Changing an antibody Fv against a streptococcal YCII-related protein

The target is a YCII-related domain-containing protein from Streptococcus.

Target sequence: MNDNAKKMAEKPIETNAFLISTQLKNVEISPEILEKEYEVSNRWHEEGLIENLFARVENDALGGGILVMRVKTLEEAEARMSELPLAPYFEKIDYEAIDKIY

Starting antibody, numbered sequentially along each chain: VH: EVQLEESGPELVKPGASVKISCKASGYDFTGKIYNWLRQKPGQGLEWIGWVFNSLTSYNEKFKDKATLTADTSSSIVYMHLSSLTSDDNAVYFCTRSDFDIGETYWGEGTLLTVSS VL: DILMTQTPLSLPVSLGDQASISCRSSQSLEDLYDDTYLEWYLQKPGQSPTLLIYKASNRASGVPDRFSGSGSGTDFTLKISRVEAEDLGVYYCFQILSTRPTFGAGTKLEVK

Predicted starting complex, target first:
Amino acid sequence: MNDNAKKMAEKPIETNAFLISTQLKNVEISPEILEKEYEVSNRWHEEGLIENLFARVENDALGGGILVMRVKTLEEAEARMSELPLAPYFEKIDYEAIDKIY
Amino acid sequence: EVQLEESGPELVKPGASVKISCKASGYDFTGKIYNWLRQKPGQGLEWIGWVFNSLTSYNEKFKDKATLTADTSSSIVYMHLSSLTSDDNAVYFCTRSDFDIGETYWGEGTLLTVSS
Amino acid sequence: DILMTQTPLSLPVSLGDQASISCRSSQSLEDLYDDTYLEWYLQKPGQSPTLLIYKASNRASGVPDRFSGSGSGTDFTLKISRVEAEDLGVYYCFQILSTRPTFGAGTKLEVK
Repeated sequence: MNDNAKKMAEKPIETNAFLISTQLKNVEISPEILEKEYEVSNRWHEEGLIENLFARVENDALGGGILVMRVKTLEEAEARMSELPLAPYFEKIDYEAIDKIY
Repeated sequence: EVQLEESGPELVKPGASVKISCKASGYDFTGKIYNWLRQKPGQGLEWIGWVFNSLTSYNEKFKDKATLTADTSSSIVYMHLSSLTSDDNAVYFCTRSDFDIGETYWGEGTLLTVSS
Repeated sequence: DILMTQTPLSLPVSLGDQASISCRSSQSLEDLYDDTYLEWYLQKPGQSPTLLIYKASNRASGVPDRFSGSGSGTDFTLKISRVEAEDLGVYYCFQILSTRPTFGAGTKLEVK
């Protein structure tokens, strides 16, 4: 039996993070905004608020982002996402409650 | 104090390649966009491209000429120029700016001379 | 790419004159925060360019108040109310709205 599967069976699943996916509007985005976005997201990573940040690739261009945010409620996740310099540039933000198994 | 320190003048033969460096000091290097520009003798400024960690953007004119990289551990950005001709004779600048407060930082420029 | 068109390309003046330089972009330089991504630079002979104006109308630190920028959308103007000898050189407009910033061709301010 896989050790990870065994641990899953013994631990209840609960909301400990959110998987967040964004899609950008089809508008020009200044590199100055991207620099600010990195500054915030890098600070979040250093604080342990986020685990990962991935760039979505659409037609060989930046399409949005995917991240895992360590907050327990949707309200907290939404509040943090509104702080991002790219916030006005998001066409869509999807939130999924998740639990990290290992 | 914020400084951008470019590598010194280059004299090269046609067909060669060169790698120009720009060392940043006086601030946190990470998460900043570094631009490369050129200016041929008696001509205007041309934007070549920028590098932001692993991300880059290029002027289409320079896509096959220039490759930009960053080494975060040493706080250096690089521009590699290939297949050099006398058309590449110019001064090359690295720059960084803070748009919100209107601050810009320029390297002293790197003179590239491609001699036949 | 965003095309930046400067006029005139050469501007002869007498010292003490007012000077006016135009820059037109092929599309709006305003972002979703309503910031205008237009800058003006001066390059004096033998020197690196220096920033004069950012966000279309804000003077950079240390820039004399005889320099003023105006405009929005696609039409921008740099004015020098009383040209001094140290103002001679080439003026460039520059857009940083897109991931491929572009310069105008430059305007040479020179004595008649």

All structures and binding effects here are computed, and would need experiments to confirm them.

The first variant makes the change heavy T30D in CDR-H1, where threonine only grazes target Y38. Predicted affinity is about level with that of the parent sequence, the best design so far, and the change is not kept. Aspartate rests against Y38 and hydrogen-bonds to it, but the cost of taking water away from a charged group may cancel the gain.

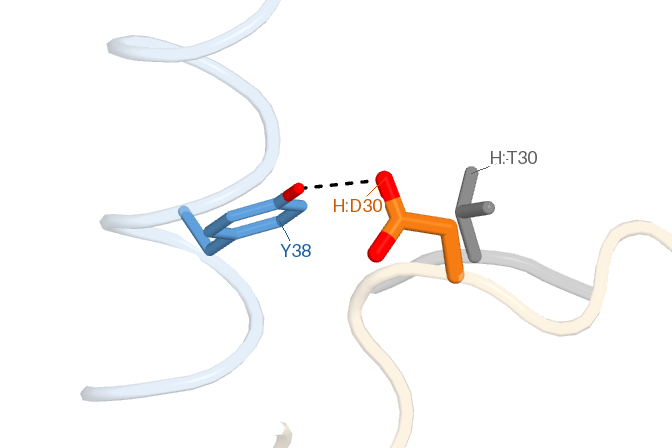
Heavy T30D beside target Y38, with the old side chain gray, the new one orange and the target blue. In every panel, a dashed line is a polar contact in that particular model; a bond that most other predictions lack is treated as absent in the text.

Light L32D replaces a CDR-L1 leucine that lies against target P88 and Y89. Predicted affinity falls sharply. Aspartate hardly reaches either residue, and neighboring light Y33 loses its packing against target P85 and Y89. These rings probably make a poor setting for a short, charged side chain.

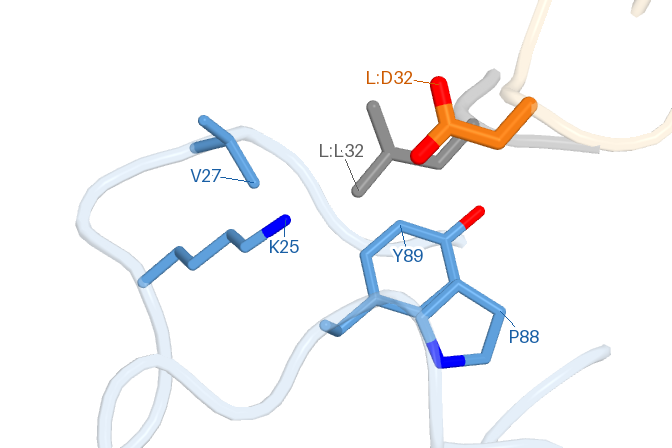
Light L32D with target K25, V27, P88 and Y89.

Next come heavy N53Q and F99S with light L97W and T99P. Heavy N53 brushes target Y38, and heavy F99 leans on target E32. Light L97 touches target E28 and pairs backbones with S30, while light T99 skims target E28, I29 and P31. The variant is a poorer predicted binder. Glutamine and serine add hydrogen bonds to Y38 and E32 respectively, tryptophan preserves leucine's contacts, and proline meets E28. Losing the phenylalanine ring, or light Y33's contact with target Y89, may outweigh these additions.

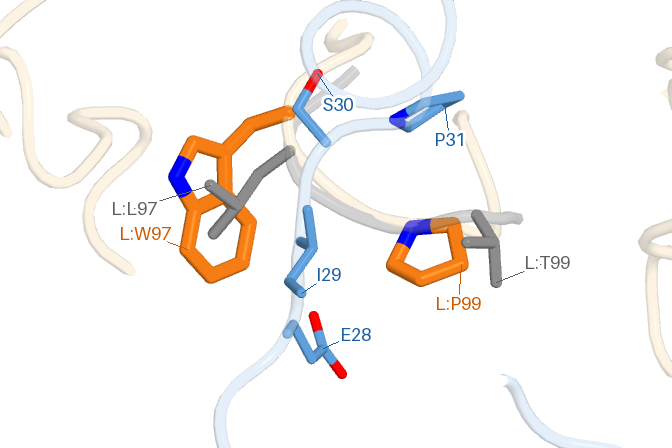
Light L97W and T99P with target E28, I29, S30 and P31.

Heavy G31Y, I33T and N53W are combined with light L97P. Heavy G31 and N53 sit at the fringe near target Y38, heavy I33 contacts target P31 and E35, and light L97 bonds to the backbone of target S30. The set is predicted to be very damaging, and no reliable complex emerges. Proline lacks a backbone NH and could disrupt the pairing with S30, though its effect is not isolated.

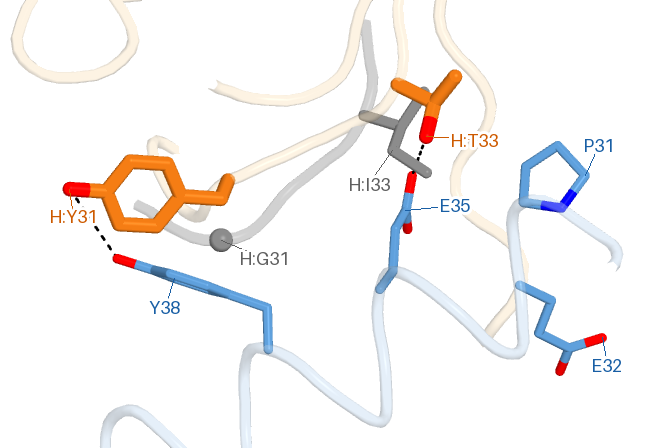
Heavy I33T and G31Y with target P31, E32, E35 and Y38.

Heavy T30V returns to the threonine at the edge of target Y38. It is predicted to be harmless, with no gain to carry forward. Valine makes the same glancing contact, suggesting that the threonine hydroxyl contributes little.

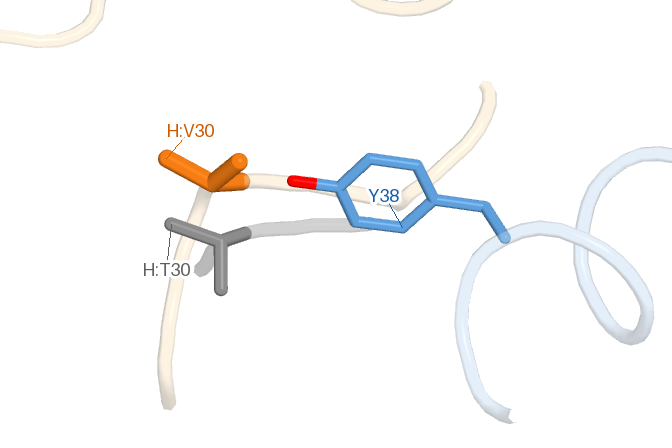
Heavy T30V beside target Y38.

Light D31F, L32I, Y33N and Y37F all alter CDR-L1. In the parent sequence, light D31 hydrogen-bonds to target Y89, light L32 covers P88 and Y89, and light Y37 meets target S30 and E32. Light Y33 nestles among target I33, P85, P88 and Y89, hydrogen-bonding to the P85 backbone. Predicted affinity falls steeply. Both phenylalanines reach target I33, but isoleucine retains only P88 and asparagine makes no lasting contact. The vacated tyrosine site is a plausible cause.

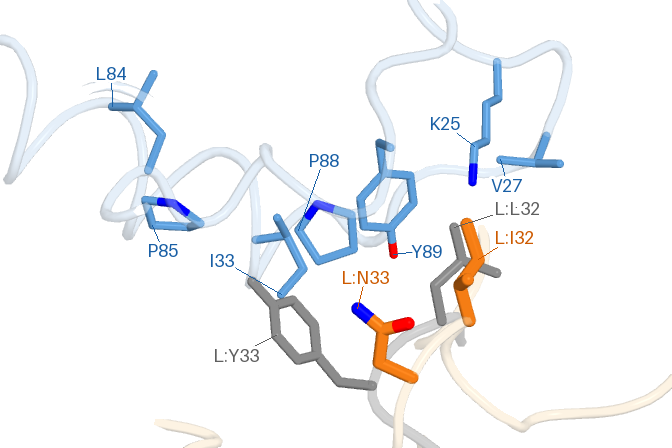
Light Y33N and L32I with target K25, V27, I33, L84, P85, P88 and Y89.

Another variant joins heavy K32Y, I33Q and R96F to light Y33H. Heavy K32 and R96 graze target E35, heavy I33 rests on target P31 and E35, and light Y33 fills the site beside target P85. This is a much poorer predicted binder. Histidine keeps the P85 hydrogen bond but packs less widely, and glutamine keeps only a backbone bond to E35. The antibody shifts, breaking the salt bridge from heavy D100 to target K36. The hydrogen bonds may need the surrounding packing to hold it in place.

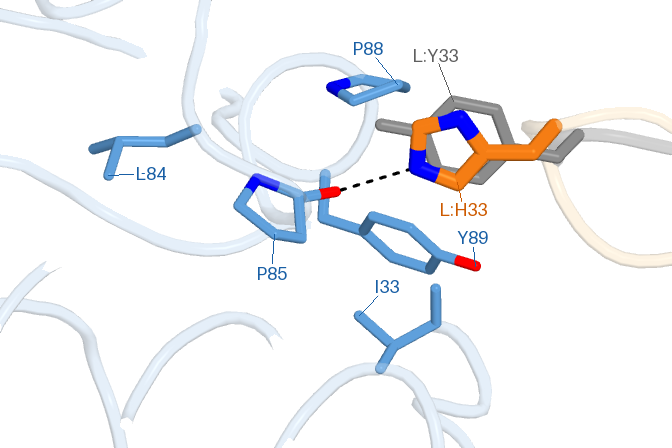
Light Y33H with target I33, L84, P85, P88 and Y89.

Heavy F52V exchanges a CDR-H2 ring that spans the helical target residues L34, E35 and Y38. The change is predicted to be harmful. Valine has no stable contact, and backbone hydrogen bonds from heavy I33 to target E35 and light I96 to target S30 disappear. The ring's reach seems to help seat both chains.

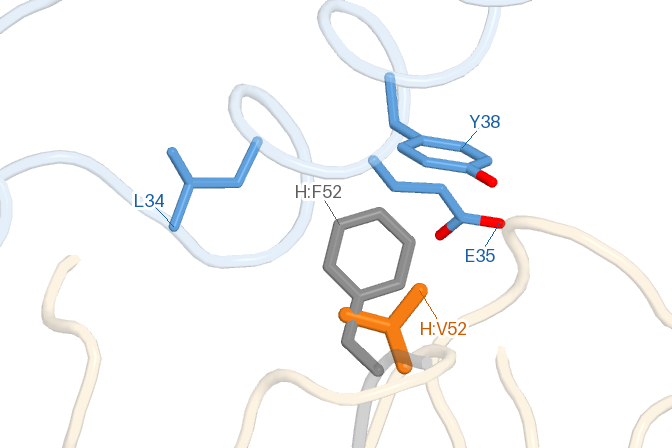
Heavy F52V with target L34, E35 and Y38.

Heavy T30D now appears with heavy S97I and light D34G and Y37R. Heavy T30 skims target Y38, heavy S97 skims target E32 and E35, light D34 has no regular partner, and light Y37 lies against target S30 and E32. Predicted affinity rises, and all four changes enter the parent sequence. Arginine retains tyrosine's contacts and adds a salt bridge to E32, heavy D30 bonds to Y38, and heavy F99 extends onto target P31 and E35. A positive charge facing this acidic helix is an appealing explanation, especially as T30D alone made little difference, but no single change can be credited.

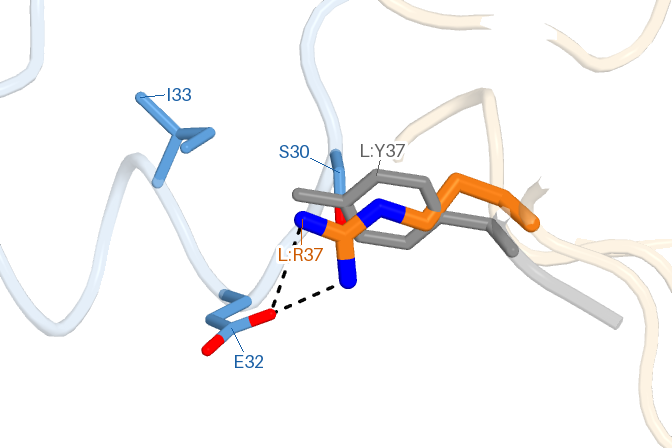
Light Y37R with target S30, E32 and I33.

Heavy G102H alters a CDR-H3 glycine with no persistent target contact. It is predicted to be advantageous and joins the parent sequence. Histidine also stays clear of the target, and a salt bridge between light K55 and target E32 is lost, so the contacts do not explain the gain.

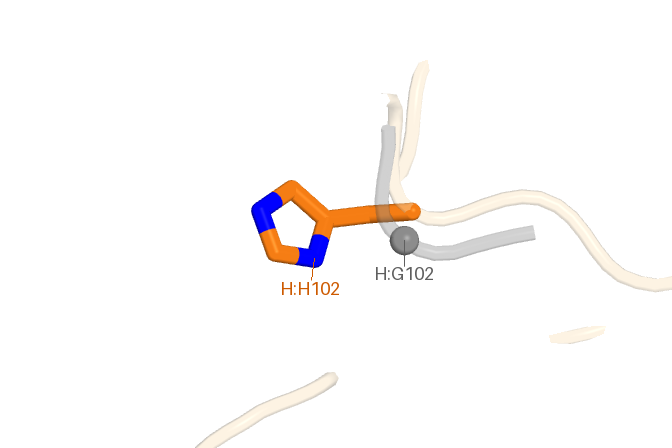
Heavy G102H, with no target residue near enough to draw.

Heavy I33T and D100S accompany light L32K and Y33E. Heavy I33 touches target P31 and E35, heavy D100 pairs with target K36, and both light residues cover target P88 and Y89. Predicted affinity falls a long way. Threonine adds a hydrogen bond to E35 and lysine maintains leucine's contacts, but serine and glutamate both disengage. Losing the salt bridge and the aromatic packing probably contributes.

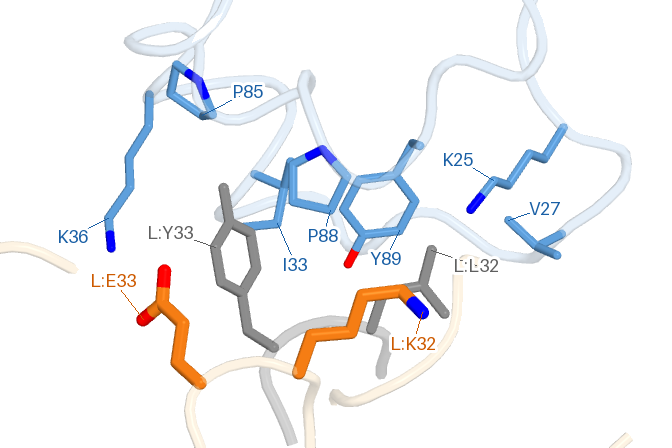
Light L32K and Y33E with target K25, V27, I33, K36, P85, P88 and Y89.

Heavy I97L changes a CDR-H3 residue that just reaches target E35. It is predicted to be tolerated, and the parent sequence stands. Leucine is equally peripheral, so the branching probably matters little.

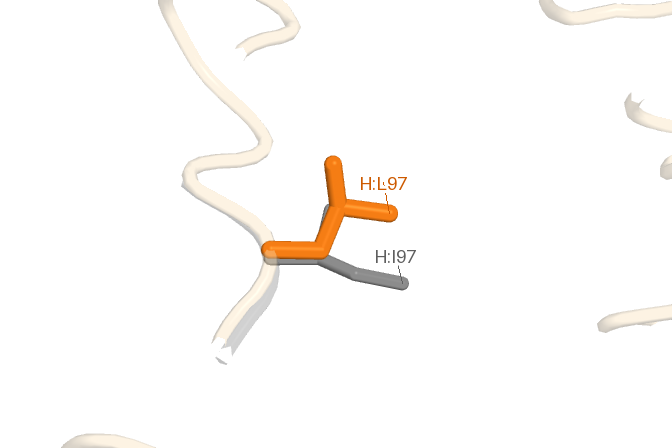
Heavy I97L, with no target residue within drawing range.

Heavy I33L replaces the isoleucine that lies on target P31 and E35 and bonds to E35 through its backbone. Predicted affinity holds about steady, and isoleucine stays. Leucine reproduces these contacts, suggesting that either nonpolar shape fits.

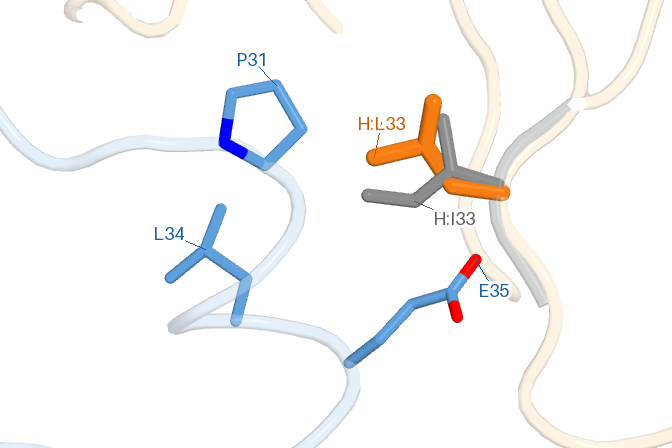
Heavy I33L with target P31, L34 and E35.

Light T99Q changes a CDR-L3 threonine loosely touching target E28, I29 and L34. The variant is a comparable predicted binder and is not adopted. Glutamine settles against L34, apparently with too little benefit to matter.

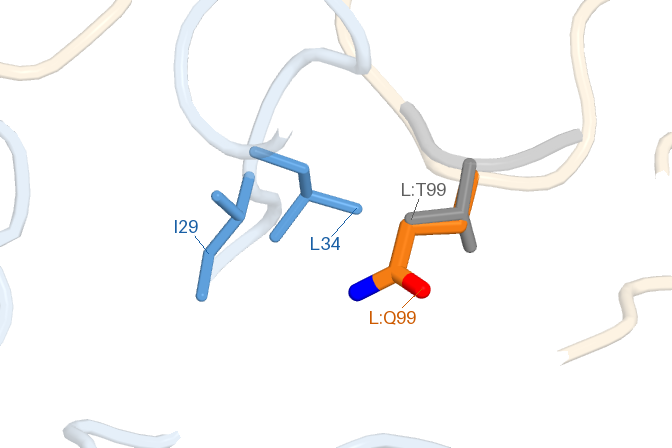
Light T99Q with target I29 and L34.

Heavy G31Y and W50N come with light L32H and L97K. Heavy G31 brushes target E35 and Y38, and heavy W50 now rests on target L34. Light L32 covers target P88 and Y89, while light L97 meets target E28 and S30. The combination is predicted to be severely harmful. No dependable binding arrangement is found, perhaps because several nonpolar contact residues go at once.

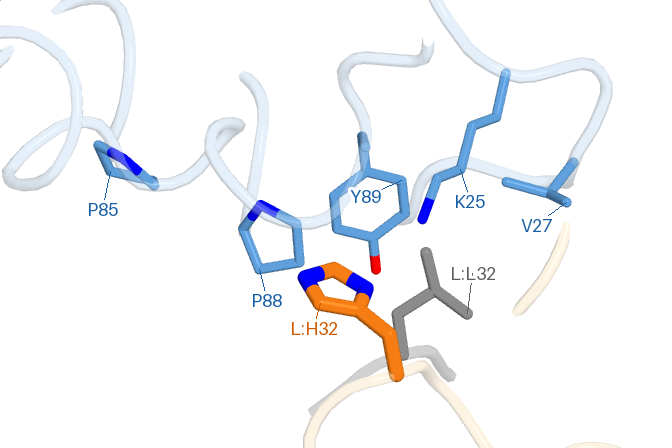
Light L32H, overlaid on the earlier design's pose, with target K25, V27, P85, P88 and Y89.

Heavy I33K, F99K and D100Q are tried with light L32M. Heavy I33 and F99 share target P31 and E35, with F99 also on target E32. Heavy D100 pairs with target K36, and light L32 lies on target P88 and Y89. The result is a far poorer predicted binder, with a complex too uncertain to interpret. Even beside an acidic helix, lysines may be unable to replace close nonpolar packing.

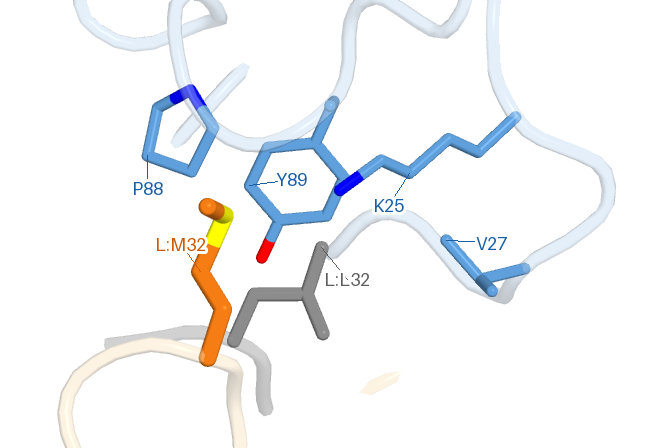
Light L32M, overlaid on the earlier design's pose, with target K25, V27, P88 and Y89.

The best design carries heavy T30D, S97I and G102H with light D34G and Y37R. It is a much better predicted binder than the start, and its interface is modelled with confidence.

Final sequence: VH: EVQLEESGPELVKPGASVKISCKASGYDFDGKIYNWLRQKPGQGLEWIGWVFNSLTSYNEKFKDKATLTADTSSSIVYMHLSSLTSDDNAVYFCTRIDFDIHETYWGEGTLLTVSS VL: DILMTQTPLSLPVSLGDQASISCRSSQSLEDLYGDTRLEWYLQKPGQSPTLLIYKASNRASGVPDRFSGSGSGTDFTLKISRVEAEDLGVYYCFQILSTRPTFGAGTKLEVK

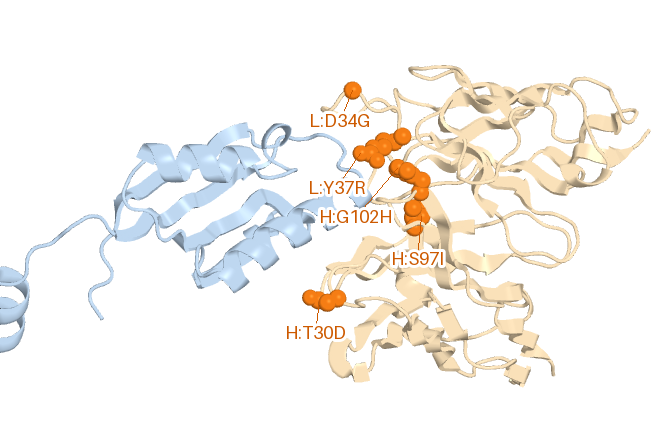
The final complex, with the target pale blue, the antibody pale orange and side chains that differ from the start as orange spheres.

The predictions favor nonpolar and aromatic cover on two target surfaces. Around target P88 and Y89, that means leucine at light 32 and tyrosine at light 33, which also bonds to the target P85 backbone. Along the target helix from P31 to Y38, it means isoleucine or leucine at heavy 33 and a ring at heavy 52, supported by heavy W50 and F99.

The favored design also pairs light R37 with target E32 and heavy D100 with target K36, while the backbones of light I96 and L97 hold target S30. Histidine is preferred to glycine at heavy 102 for unclear reasons, and heavy 30, heavy 97 and light 99 allow some variation. The predictions argue against aspartate at light 32 and a small side chain at heavy 52. Less certainly, since these came in combinations, they discourage replacing light Y33, putting proline at light 97, or trading nonpolar packing for extra polar groups.